Minibinder variants against an ArsR family transcriptional regulator

Target, an ArsR family transcriptional regulator: MIADQTLDIERAAGILKLLGDKTRLSMMRILSEHDCCVCEFTEIFQMSQPAISQHLRKLRDVGLVKESRRGQWIIYALNESHEYYPFVKMLLNTLPSQEEKLKELERQGKRISCE

Starting binder: GLKKEFLKYLKRIDNKQAVIEAFESVVSEAKDADDDEAAKLAAKFLEKAKNSDNLGDVIREFYEEYMRQFGDPDNEEELDAFFLFLKRFFRRNS

The two are predicted to dock like this:
Amino acid sequence: MIADQTLDIERAAGILKLLGDKTRLSMMRILSEHDCCVCEFTEIFQMSQPAISQHLRKLRDVGLVKESRRGQWIIYALNESHEYYPFVKMLLNTLPSQEEKLKELERQGKRISCE
Amino acid sequence: GLKKEFLKYLKRIDNKQAVIEAFESVVSEAKDADDDEAAKLAAKFLEKAKNSDNLGDVIREFYEEYMRQFGDPDNEEELDAFFLFLKRFFRRNS
Repeated sequence: MIADQTLDIERAAGILKLLGDKTRLSMMRILSEHDCCVCEFTEIFQMSQPAISQHLRKLRDVGLVKESRRGQWIIYALNESHEYYPFVKMLLNTLPSQEEKLKELERQGKRISCE
Repeated sequence: GLKKEFLKYLKRIDNKQAVIEAFESVVSEAKDADDDEAAKLAAKFLEKAKNSDNLGDVIREFYEEYMRQFGDPDNEEELDAFFLFLKRFFRRNS
């Protein structure tokens, strides 16, 4: 049974540097509550698709988020299997809920039903 | 499908100022994220847009190059998101 939760300093510093971006941190907080696609993030943040995709790629490249296919959509979610997940989840739980942003998308008819 | 609709939309684009503003937004967002290579690519296409009569081709080339370098060119959902981004700028500026 393996119970070692010690993080490598270089990897931890890299994750903290990545999450030091306000947009990426907000994205991670949203993903801790709901899975989302690129289109939803562009609407939530009112940002261009290139910018949103680049943020998601950075998170995916370090393994903090994962893609899954649900029907014909590509959905992003937190990677709960990542060895740093408990650390990241603890940080995200200290941040304000982003549920209202998703409710606003629903009211505008812009929520992608990936379920 | 959706790629056909996007390409058809691009053929109708003739508002140079709106295209410039869209690229300026992409450059600004990349700089804010410290994405030097993405900002450089977007700035290159911003200059192309200022100097081109075929704005649709500039936009198409940008998207293809950007997704090749930084994204997934086969992801149709990302194309949809880019299409919505462009419509937002043209709605505001038309």

All structures and outcomes below were predicted by computer, and none has been tested experimentally.

The first mutant put E78→H into the starting binder, and predicted binding was far weaker. E78, in helix 5, had hydrogen-bonded to target Q49 and S53. The histidine variant could not be placed reliably on the target, so its contacts were unknown.

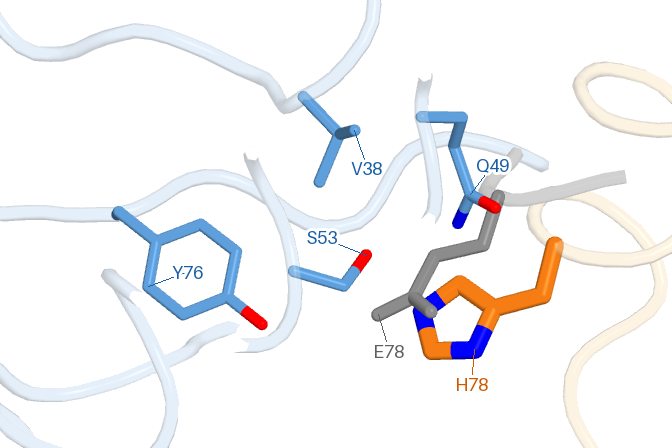
E78→H near target V38, Q49, S53 and Y76, with the old side chain gray, the new one orange and target residues blue. Only one of the repeated predictions is pictured each time, with dashes for its possible hydrogen bonds; some don't hold up in repeat predictions, and the text doesn't count them.

A38→L, in helix 3, was far superior by the score and became the working design. Alanine had only grazed target Q54, whereas leucine packed against target P50 and A51, probably filling spare room. Binder D35 also gained a hydrogen bond to target Q54, and binder Y66 and E78 both engaged target R57, although E78 let go of target Q49.

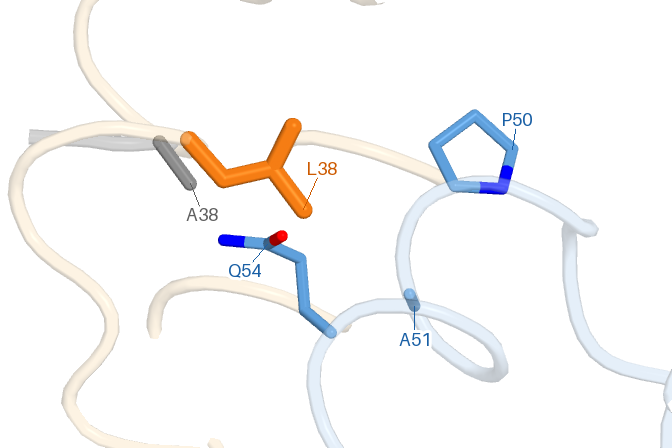
A38→L with target P50, A51 and Q54.

The loop edit D35→M weakened predicted binding. Aspartate had made a hydrogen bond to target Q54 and a salt bridge to target K58. Methionine lay against those residues and target H55, but packing apparently did not replace the polar bonds. Two binder links to target R57 were also lost.

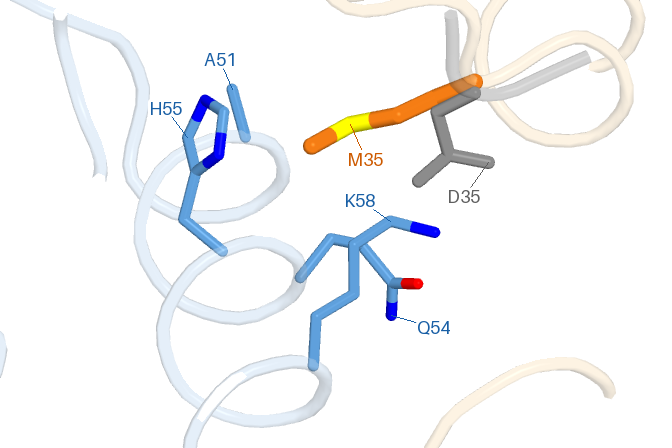
D35→M with target A51, Q54, H55 and K58.

With F82→W in helix 5, the mutant was inferior by the score. Both rings packed against target Q49 and P50, and tryptophan added a hydrogen bond to Q49. Other packing shifted, including the loss of binder A81 against target Q49, but the contacts did not clearly explain the decline.

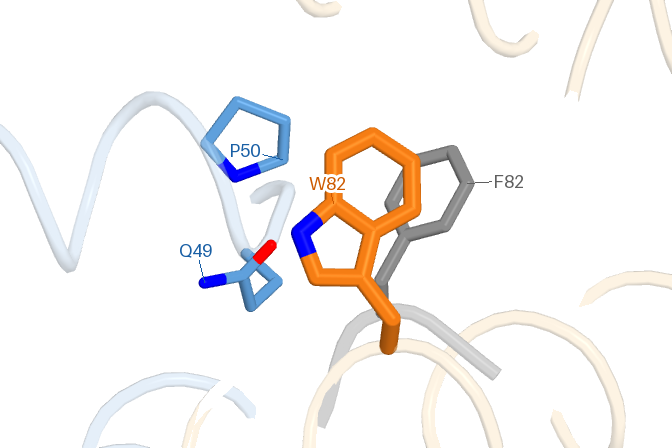
F82→W beside target Q49 and P50.

E78→Y gave weaker predicted binding than the working design. Tyrosine rested against target Q49 and S53 but gave up glutamate's hydrogen bond to S53 and salt bridge to target R57. A neutral ring seemed a poor substitute for a carboxylate in this polar patch.

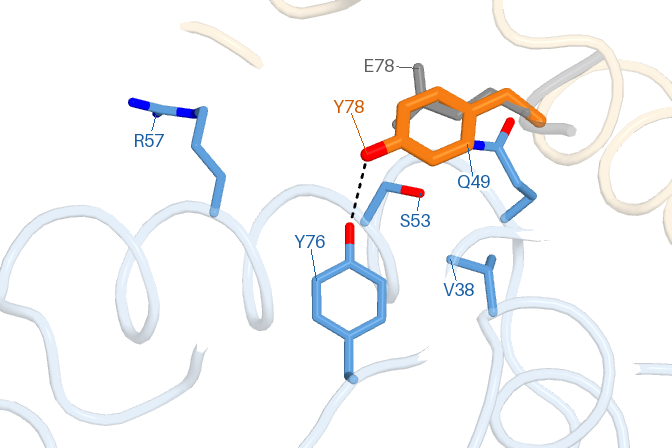
E78→Y with target V38, Q49, S53, R57 and Y76.

F70→W, in helix 4, left predicted binding about the same and was not kept. Tryptophan preserved the packing against target Q54 and extended it to target R57, while the bonds to R57 from binder positions 66, 70 and 78 disappeared. Gains and losses may have cancelled.

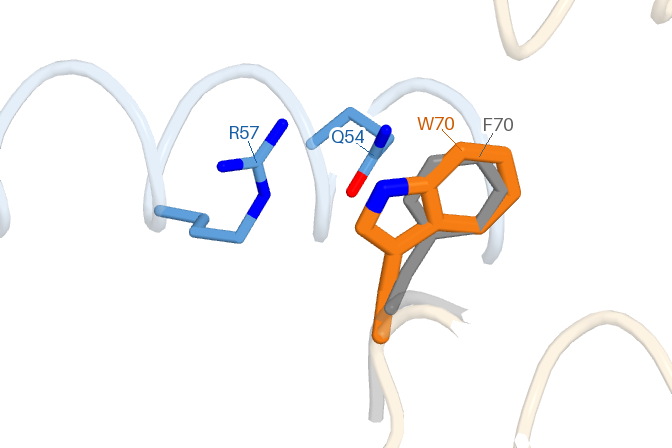
F70→W beside target Q54 and R57.

Predicted binding was much weaker after E29→K in helix 2. Glutamate had packed against target M47 and A51 and hydrogen-bonded to both the backbone and side chain of target S48. Lysine's side chain cannot accept hydrogen bonds, which may be why no dependable binding arrangement emerged.

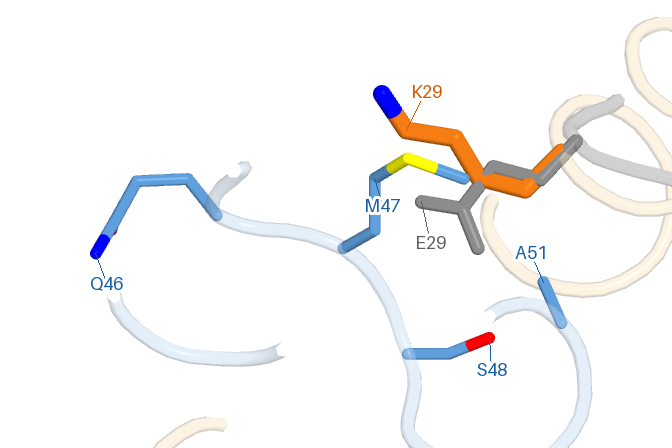
E29→K laid onto the earlier design's pose, with target Q46, M47, S48 and A51.

E29→D was about level with the working design by the score, and glutamate stayed. Although shorter, aspartate retained both hydrogen bonds to target S48 and the packing against target M47 and A51. This suggested that the carboxylate mattered more than its reach.

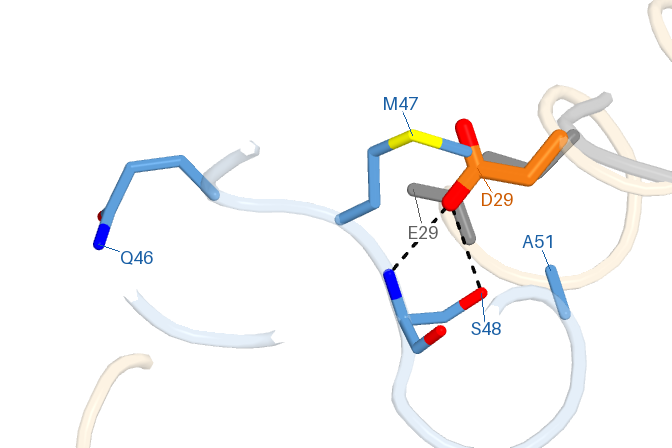
E29→D with target Q46, M47, S48 and A51.

The F70→N mutant was far inferior by the score. Asparagine kept the backbone hydrogen bond to target R57 but replaced ring packing against target Q54 with a hydrogen bond. The binder also lost salt bridges to target R57 and K58. A broad aromatic face appeared to suit this site better than a small amide.

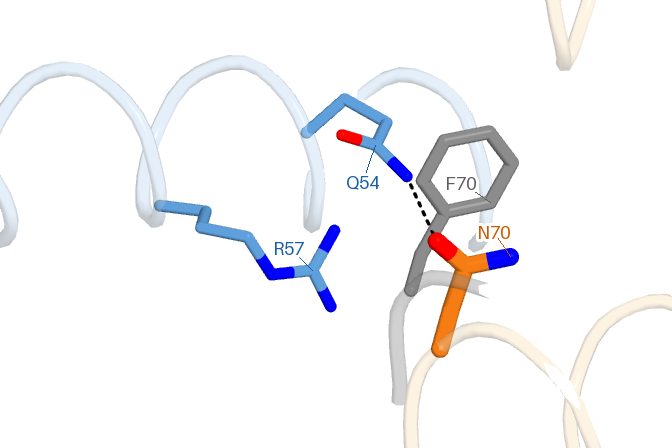
F70→N beside target Q54 and R57.

F85→W, in helix 5, strengthened predicted binding and joined A38→L in the working design. Phenylalanine had packed only against target S48, while the larger indole spanned target S48, Q49 and P50. With no contact changes elsewhere, that wider coverage was the likely cause.

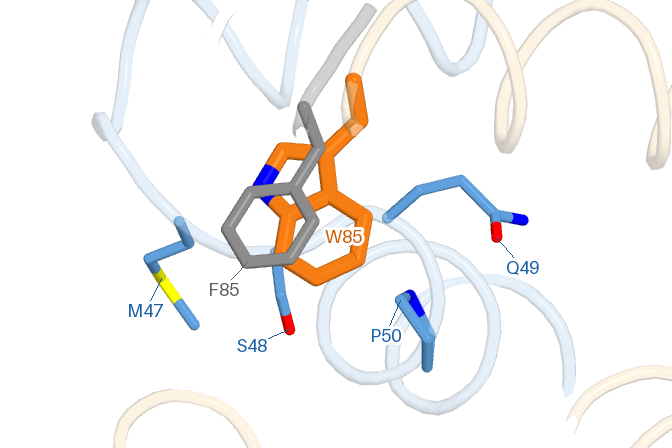
F85→W with target M47, S48, Q49 and P50.

Predicted binding hardly moved with V26→I in helix 2, so valine remained. Valine had only brushed target S48 and P50, and isoleucine made fuller contact with S48. Losing the salt bridge between binder R88 and target E43 may have offset the added packing.

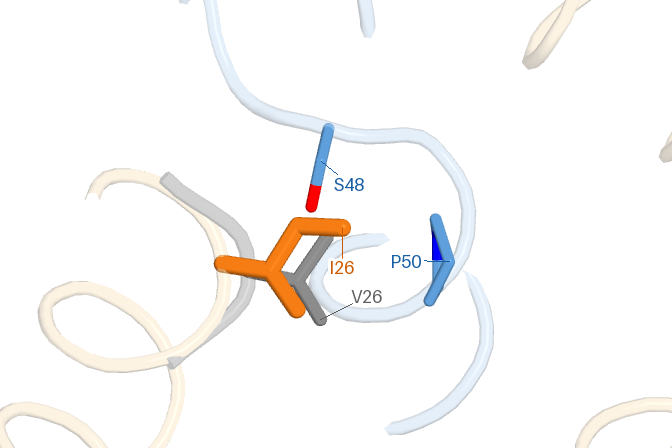
V26→I beside target S48 and P50.

Y66→F, in helix 4, was roughly equal by the score and was not carried forward. Removing the hydroxyl eliminated hydrogen bonds to target R57 and the backbone of target P50, but the ring packed against target P50 and Q54. The ring seemed to supply most of this position's value.

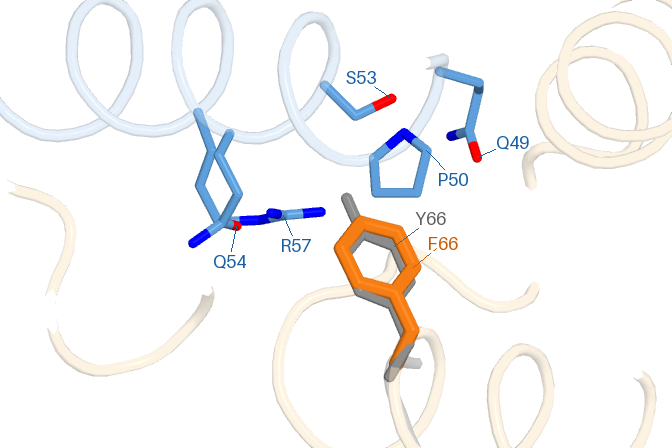
Y66→F with target Q49, P50, S53, Q54 and R57.

E29→M made predicted binding far weaker. Methionine resembles glutamate in length but lacks the oxygens that had bonded to target S48, and the mutant's placement on the target was uncertain. Together with the lysine and aspartate results, this pointed to a need for a carboxylate.

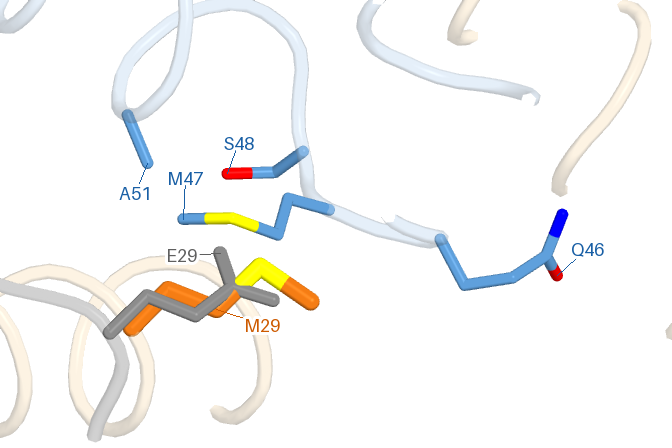
E29→M laid onto the earlier design's pose, with target Q46, M47, S48 and A51.

By the score, D35→L was inferior to the working design. Like methionine before it, leucine packed against target Q54, H55 and K58 at the expense of the hydrogen bond and salt bridge. Both results suggested that pairing with the target lysine was worth more than hydrophobic bulk.

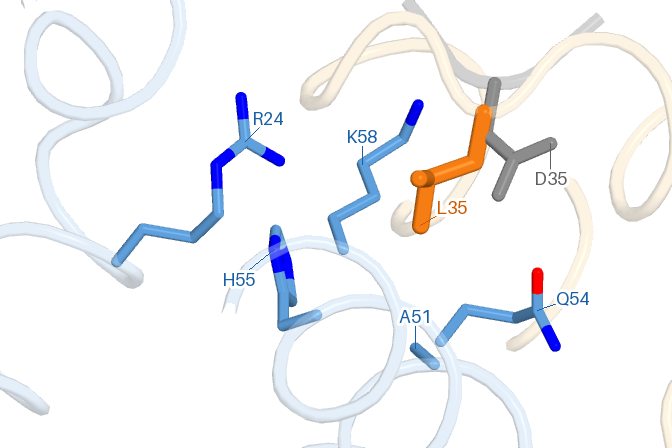
D35→L with target R24, A51, Q54, H55 and K58.

The loop edit N75→D gave stronger predicted binding and was added to the working design. Asparagine had made only glancing contact with target I74. Aspartate, similar in shape but negatively charged, formed a salt bridge with target R69, which plausibly explained the gain. Binder R88 also came to rest against target K110.

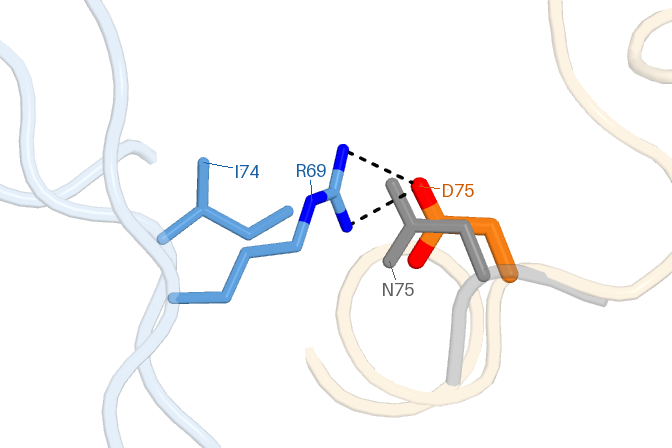
N75→D beside target R69 and I74.

A33→R, in helix 2, proved far inferior by the score. Alanine had sat just within reach of target D21, R24 and H55. Arginine packed against D21 and H55 and formed a salt bridge with D21, but binder L38 lost contact with target A51, as did binder Y66 with target Q54. Its bulk may have disturbed the neighboring fit.

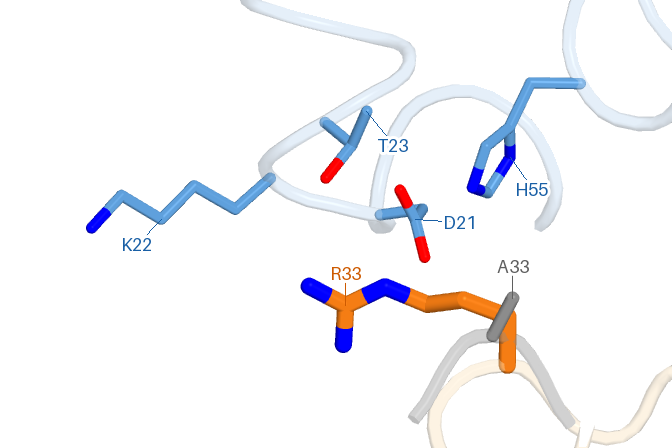
A33→R with target D21, K22, T23 and H55.

With A33→I, predicted binding was weaker. Isoleucine packed against target H55, but the binder lost the D35 salt bridge to target K58, L38 packing against target A51, and the Y66 hydrogen bond to target P50. Again, a side chain larger than alanine seemed to cost more elsewhere than it gained locally.

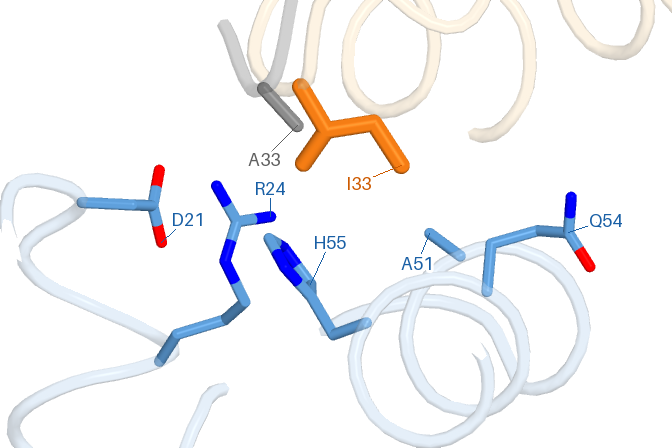
A33→I with target D21, R24, A51, Q54 and H55.

E78→R produced much weaker predicted binding. Glutamate had bonded to target Q49, S53 and R57, whereas arginine packed against Q49 and hydrogen-bonded to target Y76. Despite new hydrogen bonds elsewhere, binder Y66 and F70 lost theirs to target R57. A positive charge near that target arginine was probably unfavorable.

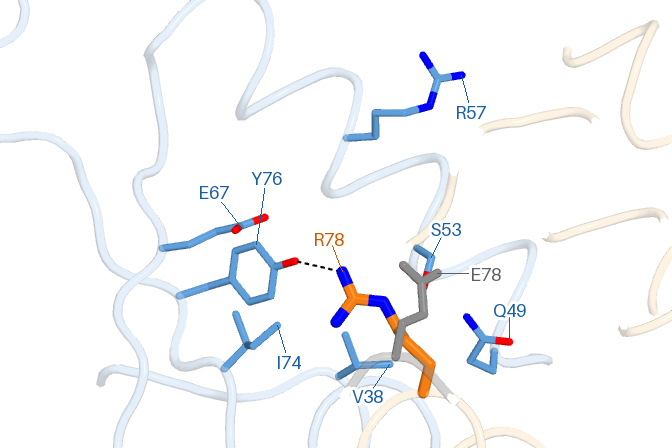
E78→R with target V38, Q49, S53, R57, E67, I74 and Y76.

The best design carried A38→L, F85→W and N75→D. It was far superior to the start by the score, and its interface was predicted with confidence.

Final binder: GLKKEFLKYLKRIDNKQAVIEAFESVVSEAKDADDDELAKLAAKFLEKAKNSDNLGDVIREFYEEYMRQFGDPDDEEELDAFFLWLKRFFRRNS

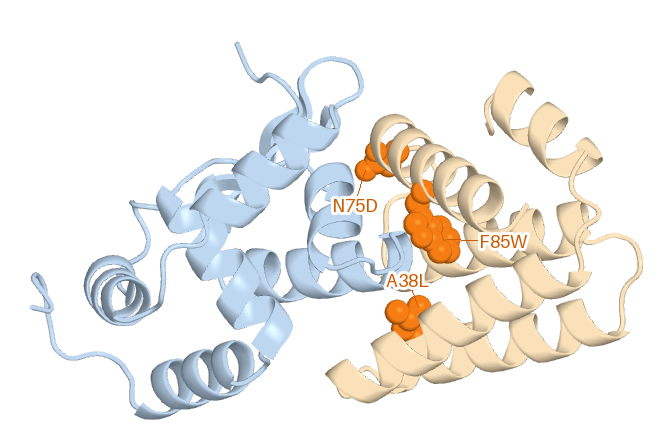
The final complex, with the target pale blue, the binder pale orange and side chains that differ from the start as orange spheres.

The predictions favored a binder that covered the target's S48 to Q54 stretch with hydrophobic side chains: leucine at binder position 38, tryptophan at 85, and aromatic rings at 66, 70 and 82. Tyrosine or phenylalanine served at 66, and phenylalanine or tryptophan at 70, while 82 did better with phenylalanine than tryptophan.

Around that patch, they favored acidic binder residues: glutamate or aspartate at 29 for target S48, aspartate at 35 for target Q54 and K58, aspartate at 75 for target R69, and glutamate at 78 for target Q49, S53 and R57. They disfavored neutral or positive residues in place of these acids, a small polar residue at binder position 70, and added bulk at binder position 33, even when the replacement made new contacts of its own.